# A nanobody against a DUF1330 protein from Actinomycetospora

The nanobody covers a surface of this DUF1330 domain-containing protein where a helix lies beside β-strands and their adjoining loops. The site mixes nonpolar side chains, charged groups and exposed backbone. All structures and binding effects described here are computed, not measured.

Target sequence: MPYTHLDPRRLHAIDGVPTGEPVTMLNLVRFREQADYGPDSSHEPCSGRTAYLERYVPAFRAIAPTFGGASPVYLGDAHDLLVGPDDERWDLVALMRYPDLPSLQAFLDDERYLREAAPHRVAALADWRFQVTSAR

Starting nanobody: QVQLQESGGGLVQAGGSLRLSCKASGIIFSDYLMTWYRQAPGKERELVALIFSESSTYTVDSVKGRFTISRDNVQNTVYLEMNNLKPEDTAVYYCNAWGIISPDDYWGQGTQVTVSS

Predicted structure:
């Protein structure tokens, strides 16, 4: 099974993040060749990359300010994976900083996010890593 | 006070070229991801191109090879060089600045591009 879904139980069991400090989320993503909205979708067909950049990101950006916003600290194309499983590949690396852990949790739990943004991410991504970090 | 001011729009015949500029004031320009969006009548605003740094850019497939985004951090300006323009490129083009350090999200007022057949 691809790792493309965020488990709400894992989101709310995050431990060890300092109170009141920013949280930076590492994203490793691999796009589907074709976005997969399921058999009954009314969305126009597109690539996973298009679904992510042209549908998910705008929806994400419309909602995030309600929860203090997010900053794109780093955005880069992923190239060769020099150490890892032979069949592991990524397309994009993003570091997104949130004001604090409660803000991140509230954003990712938000009904608008889950209804209007998350479906585009799920449709767009073939694989995903979503790592919580805090600055030293 | 933050301002993003687009310029360089206008009327051009199909196959022609335009260069859009967006000059920023009131920000530390190098601390922002700069993006061009466009909105055609009756359609949703859509991504055209973004630039994180001079070596990190994305351009959407529908304009790839025809449009080039660039930035000048000395002049605090982002550019969109548009070549081989088509009637479907007709839209209001918007400049956007998204903060790398802070989550600021600033928009320009837009500049009209009209491509006649």
């Amino acid at each position: 099974m691809p790792y493309t879904h965020l488990d709400p139980r894992r989101l709310h069991a995050i431990d060890g993040v300092p109170t009141g400090e920013p949280v930076t989320m590492l994203n490793l993503v691999r796009f589907r060749e074709q976005a997969d909205y399921g058999p009954d979708s009314s969305h126009e067909p597109c690539s996973g990359r298009t679904a992510y950049l042209e549908r998910y990101v705008p929806a994400f950006r419309a909602i995030a300010p309600t929860f203090g916003g997010a900053s794109p600290v780093y955005l880069g194309d992923a190239h060769d994976l020099l150490v890892g499983p032979d069949d592991e590949r990524w397309d994009l690396v993003a570091l997104m900083r949130y004001p604090d852990l409660p803000s991140l949790q509230a954003f990712l739990d938000d009904e608008r996010y889950l209804r209007e943004a998350a479906p585009h991410r799920v449709a767009a991504l073939a694989d995903w890593r979503f790592q919580v970090t805090s600055a030293r | 006070q933050v301002q993003l001011q687009e310029s360089g729009g206008g009327l051009v015949q199909a196959g022609g070229s335009l260069r859009l500029s967006c000059k920023a004031s009131g920000i530390i320009f190098s601390d922002y991801l700069m993006t061009w969006y466009r909105q055609a009548p009756g359609k949703e605003r859509e991504l055209v191109a973004l630039i994180f740094s001079e070596s990190s850019t994305y351009t959407v497939d529908s304009v790839k090879g025809r449009f080039t985004i660039s930035r000048d951090n000395v002049q605090n300006t982002v550019y969109l060089e548009m070549n081989n323009l088509k009637p479907e490129d007709t839209a209001v083009y918007y400049c956007n600045a998204w903060g790398i350090i802070s989550p600021d999200d600033y928009w320009g007022q837009g500049t009209q591009v009209t491509v006649s057949s």

Numbering is sequential along each chain, rather than following an antibody scheme. The target's helix presents R49, L53, E54, F60 and R61, while its strands contribute S71 through L75, M96 and R97. Every replacement is made in the nanobody and judged against the parent sequence, the best design up to that point.

## Trial 1: F52M and G99L

With F52M and G99L, the nanobody is predicted to bind much worse. In the parent, F52 of CDR2 rests on target V73 and Y74, and G99 of CDR3 grazes target S71 and P72. The variant has no reliable pose, and either the lost ring or the added bulk could be responsible.

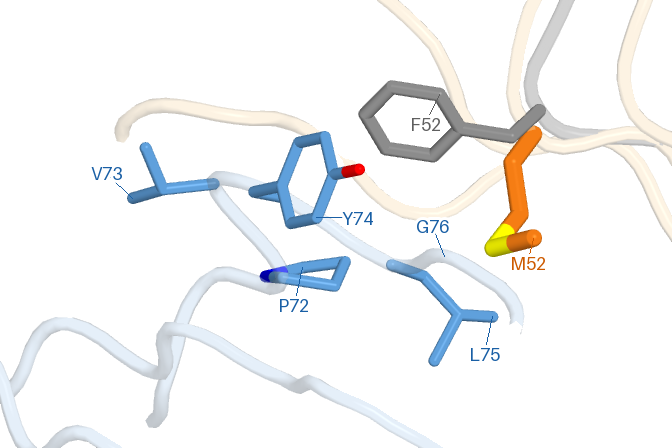
F52M overlaid on the parent's pose near target V73 and Y74, with the old side chain gray, the new one orange and target residues blue. The close-ups each come from a single predicted structure, whose polar contacts are dashed; only those that persist from model to model count as bonds in the text.

## Trial 2: S56K and G99K

Combining S56K with G99K makes predicted binding far worse, and no dependable complex emerges. The parent's S56 hydrogen-bonds to the backbone of target L75. Lysine may be too long to reproduce that bond, or too large to replace glycine.

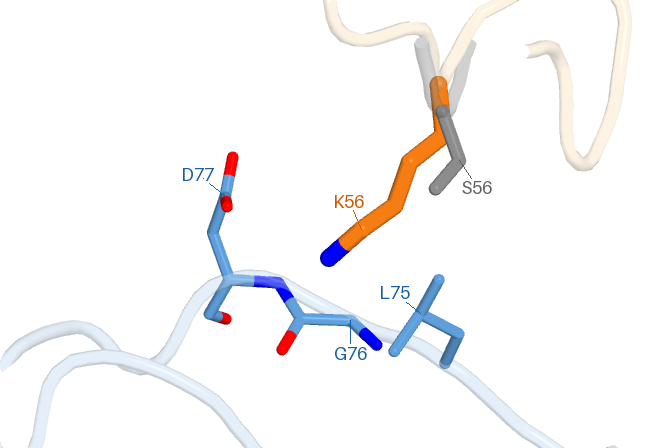
S56K overlaid on the parent's pose near target L75, G76 and D77.

## Trial 3: F52K and N96W

The F52K and N96W variant is predicted to bind much worse, with its placement uncertain. One replacement puts a charge where a ring packed against the target's strand. The other removes the asparagine that hydrogen-bonds to target R61. Their effects cannot be separated.

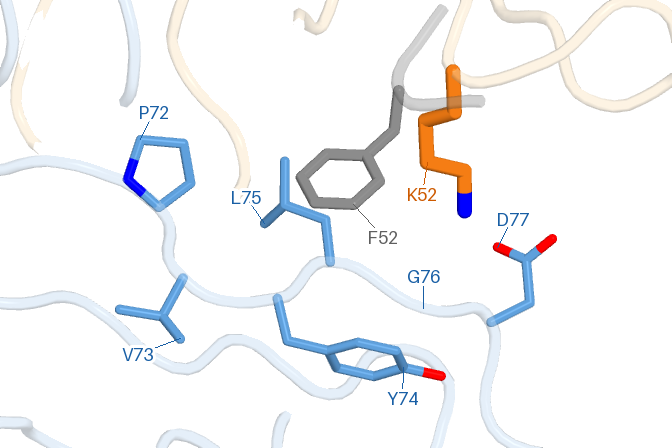
F52K near target V73, Y74 and L75.

## Trial 4: T35I

T35I is predicted to bind better and enters the parent sequence. Threonine at this CDR1 position makes no steady target contact, and isoleucine only brushes target R61. So light a touch explains little, although the larger nonpolar side chain may fill space beside the nanobody's contact residues.

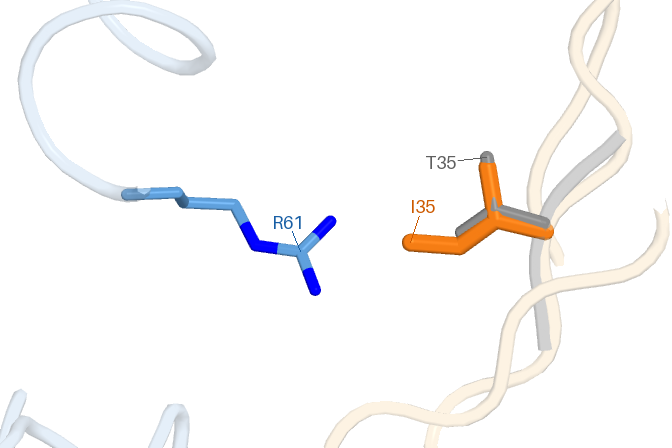
T35I beside target R61.

## Trial 5: L33K and D105R

Together, L33K and D105R give far worse predicted binding and no trustworthy pose. The parent's L33 packs against target P72, while D105 forms a salt bridge with target R61. Charging a nonpolar contact and turning an attraction into a repulsion are both plausible causes.

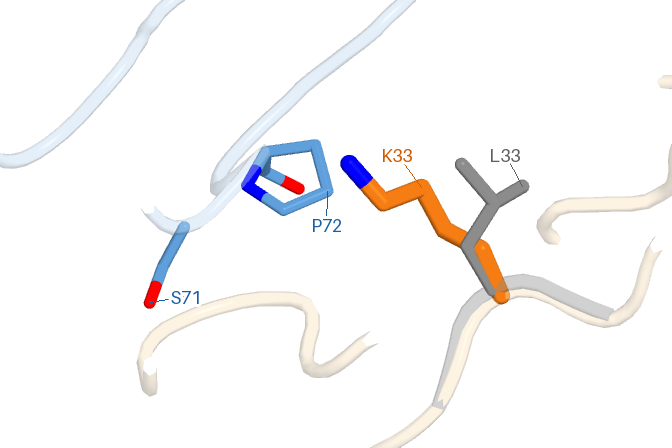
L33K overlaid on the parent's pose near target S71 and P72.

## Trial 6: Y58F and I101R

With Y58F and I101R, the design is predicted to bind better, and both are carried forward. F58 packs on target R49 and L53 as tyrosine did, and R101 keeps the backbone hydrogen bond to target R97. Elsewhere, nanobody D61 gains a hydrogen bond to target S47. Neither replacement can be credited individually.

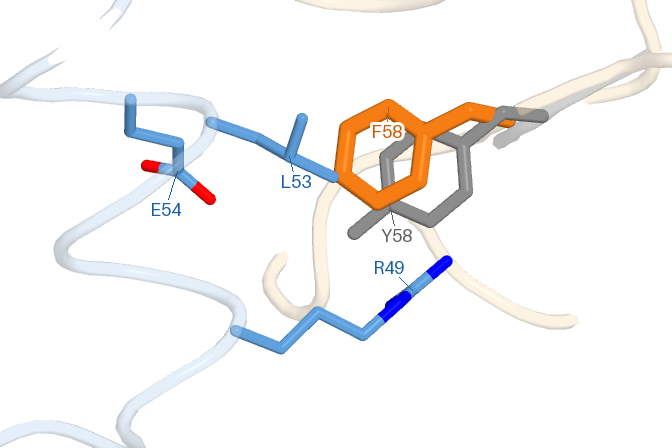
Y58F against target R49, L53 and E54.

## Trial 7: D105E

The D105E variant is predicted to bind worse. The salt bridge with target R61 survives, and nanobody F58 even gains packing on target L75 and L92. The contacts do not explain the decline, though the shorter aspartate may hold the charge in a more favorable position.

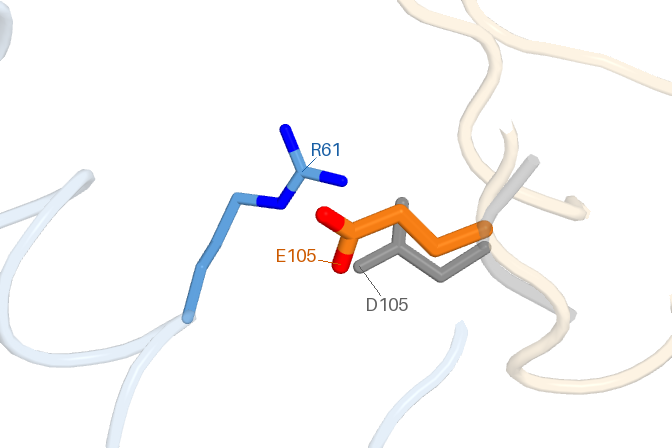
D105E beside target R61.

## Trial 8: F58I

F58I leaves predicted binding about the same, so the parent keeps phenylalanine. Isoleucine retains the contact with target L53 but gives up R49. A nonpolar side chain against the leucine appears sufficient, even without a ring.

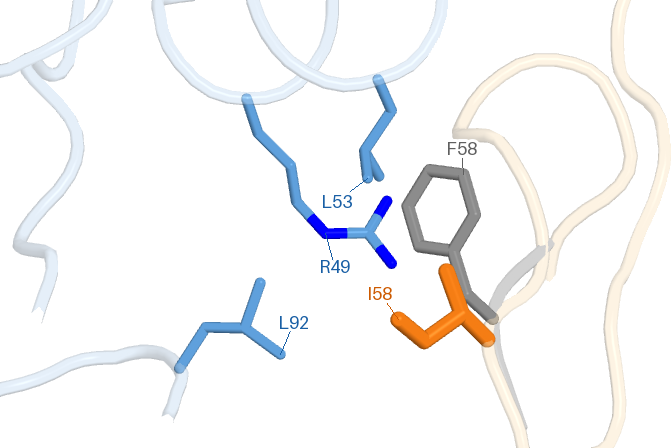
F58I near target R49, L53 and L92.

## Trial 9: P103Y

Predicted binding is essentially unchanged by P103Y, which is not adopted. Proline touches target G69 and A70. Tyrosine extends this packing to target S71, Y98 and P99 and hydrogen-bonds to the Y98 backbone. The backbone of nanobody I100 gains a bond to target S71, while that of R101 loses its bond to target R97. A broader footprint alone brings no evident benefit.

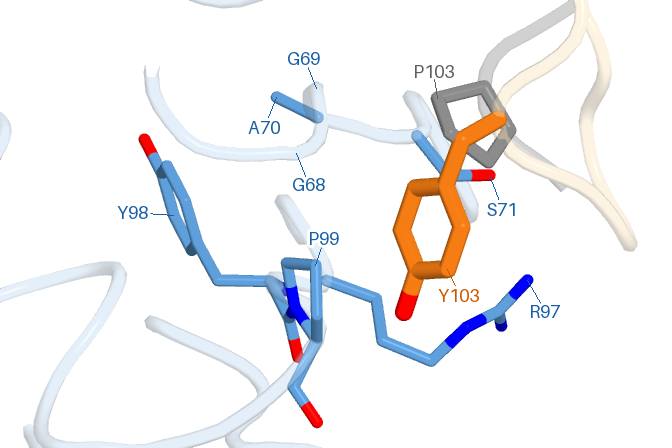
P103Y near target G69, A70, S71, Y98 and P99.

## Trial 10: I35K and P103N

The pair I35K and P103N is predicted to bind much worse and yields no credible pose. Lysine would put a positive charge near target R61, while asparagine removes the proline ring from target G69 and A70. Either could destabilize the interface.

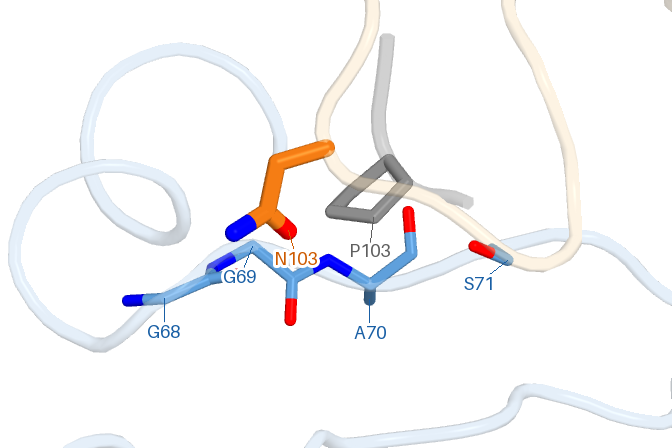
P103N overlaid on the parent's pose near target G69 and A70.

## Trial 11: I35T

Restoring threonine through I35T gives a design predicted to bind worse. Both side chains only skim target R61, so the contacts offer no clear reason. The result agrees with trial 4, and isoleucine stays.

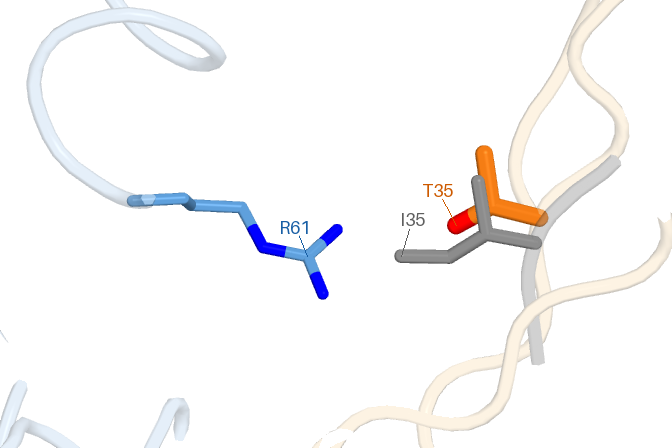
I35T beside target R61.

## Trial 12: W98Y

W98Y is predicted to bind far worse, with no well-defined complex. The parent's tryptophan packs against target F60, R61, P72 and M96 and hydrogen-bonds to the backbone of target A70. Tyrosine probably cannot both fill this space between helix and strands and place its donor where the indole NH sits.

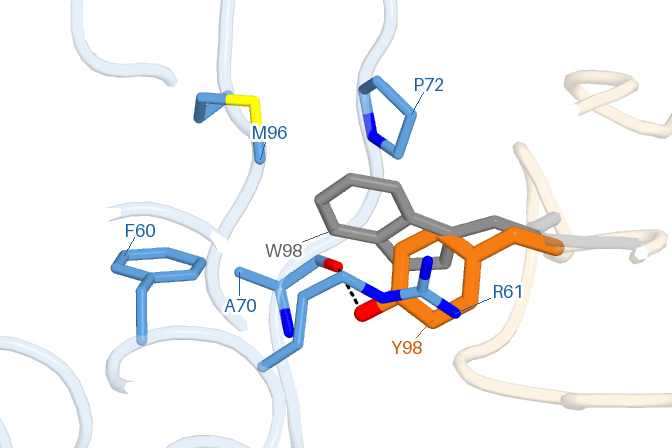
W98Y among target F60, R61, A70, P72 and M96.

## Trial 13: I100Y

With I100Y, predicted binding becomes much worse. The backbone hydrogen bond to target R97 persists, but side-chain packing shifts from target V73 to P72, and nanobody D61 loses its bond to target S47. The bulky ring may disturb how CDR3 sits against the strands.

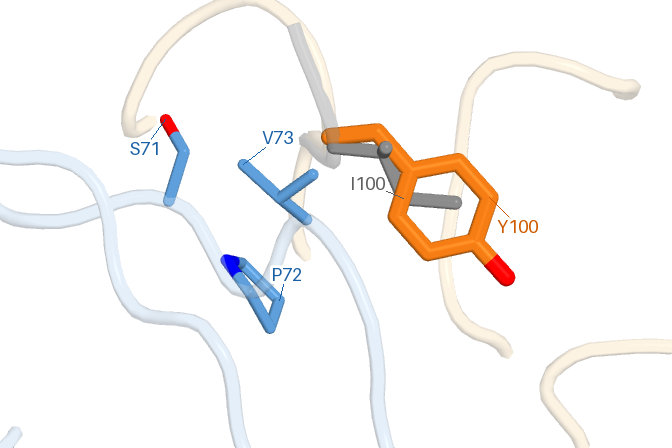
I100Y near target S71, P72 and V73.

## Trial 14: I100G and P103Y

The combination of I100G and P103Y is predicted to bind better and becomes the parent sequence. G100 gives up packing on target V73, but its backbone bonds to both target S71 and R97. Y103 repeats its contacts from trial 9 and also packs on target R97. Three hydrogen bonds disappear: nanobody D61 to target S47, R101 to target R97, and S102 to target S71.

Because P103Y alone makes little difference, glycine appears to supply the gain in this setting, perhaps by letting the loop settle against the strands. Whether it would help without Y103 is untested.

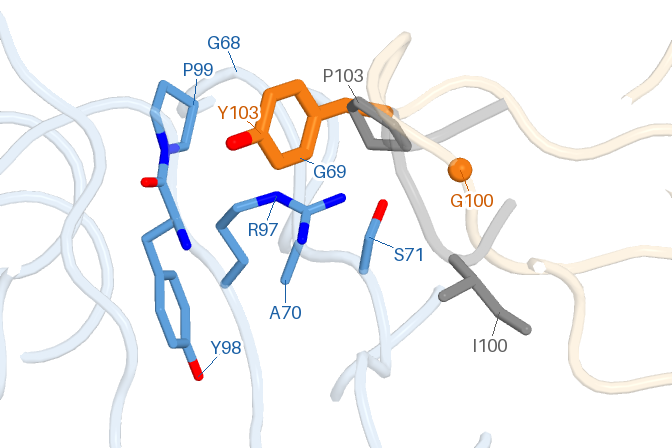
I100G and P103Y near target G69, A70, S71, R97, Y98 and P99.

## Trial 15: T57P

T57P is predicted to bind about as well as the parent and is set aside. Neither residue makes steady contact with the target. Nanobody S56 loses its hydrogen bond to the backbone of target L75, while nanobody L33 gains packing on that leucine, possibly compensating.

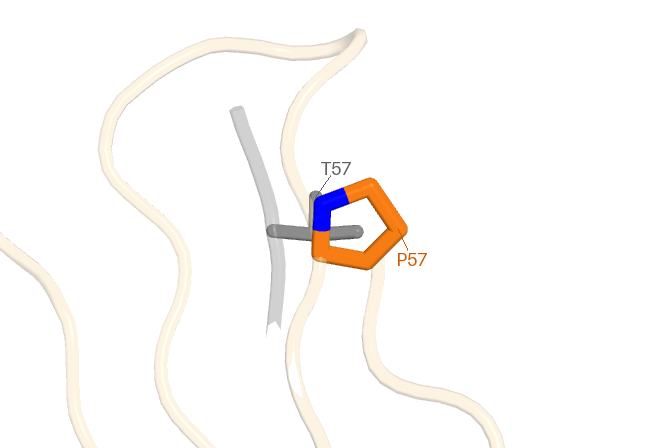
T57P, with no target residue close enough to be drawn.

## Trial 16: F52L and R101G

F52L together with R101G makes predicted binding far worse. Where F52 covers target V73, Y74 and L75, leucine reaches only L75. G101 removes a positive charge near target R97 and makes a backbone bond to target S71, but nanobody G100 loses its bonds to both. Reduced packing, a rearranged loop or both may outweigh any relief from repulsion.

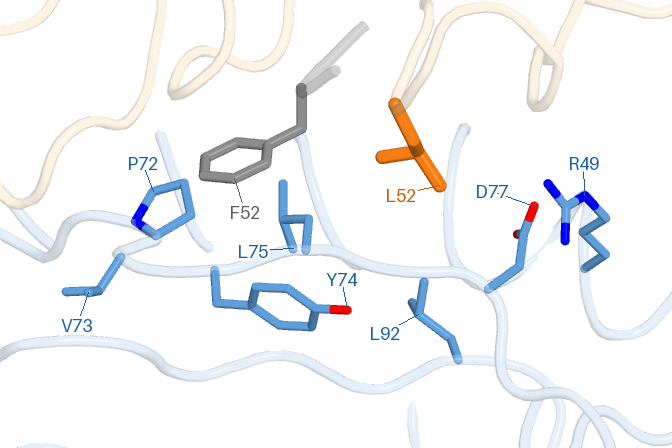
F52L near target V73, Y74 and L75.

## Trial 17: G99L

On its own, G99L is predicted to bind much worse and leaves no convincing pose. In this parent, the G99 backbone hydrogen-bonds to target S71. A side chain probably crowds the strand or forces a different turn, which would also fit trials 1 and 2.

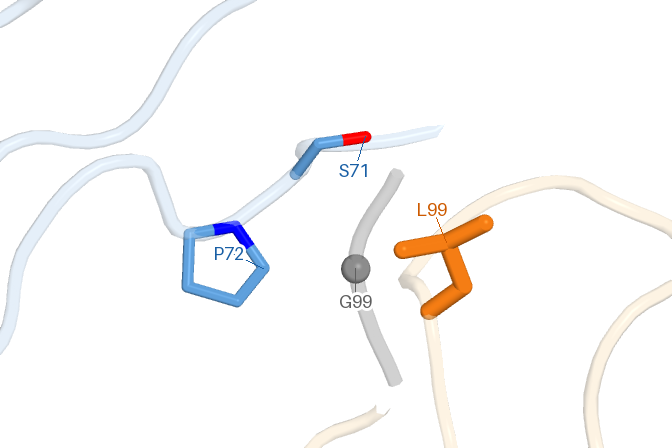
G99L near target S71 and P72.

## What this target wants from a binder

The best design comes from trial 14 and carries T35I, Y58F, I100G, I101R and P103Y. It is predicted to bind far better than the starting nanobody, with a confidently modelled interface.

Final nanobody: QVQLQESGGGLVQAGGSLRLSCKASGIIFSDYLMIWYRQAPGKERELVALIFSESSTFTVDSVKGRFTISRDNVQNTVYLEMNNLKPEDTAVYYCNAWGGRSYDDYWGQGTQVTVSS

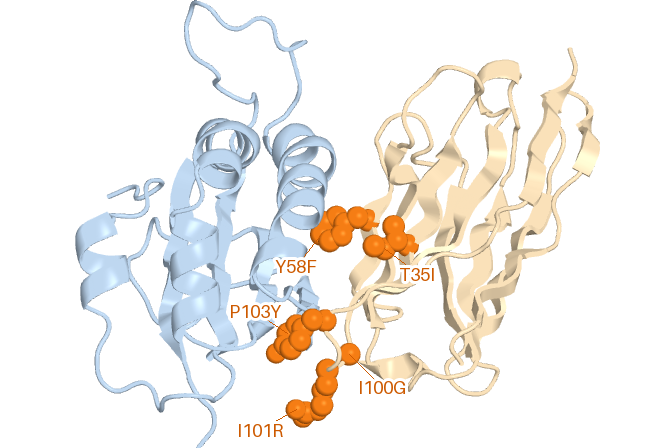
The final complex, with the target pale blue, the nanobody pale orange and side chains that differ from the start as orange spheres.

The predictions favor a CDR3 anchored by W98 between the target's helix and strands, followed by glycines at 99 and 100 whose backbones bond to target S71 and, for G100, R97. Nanobody Y103 covers the neighboring loops, although its benefit appears only in combination with G100. Target R61 is met by a salt bridge from nanobody D105 and hydrogen bonds from Y37 and N96, with isoleucine preferred over threonine at nearby position 35.

Nonpolar side chains carry much of the remaining interface: nanobody L33 on target P72, F52 along target V73 to L75, and phenylalanine or isoleucine at 58 against target L53. Every variant lacking F52 fares poorly, though each carries a second replacement.

The predictions argue against shrinking W98 to tyrosine, lengthening D105, or placing bulky side chains at 99 or 100. More tentatively, they discourage new positive charges on the nonpolar contacts or facing target R61.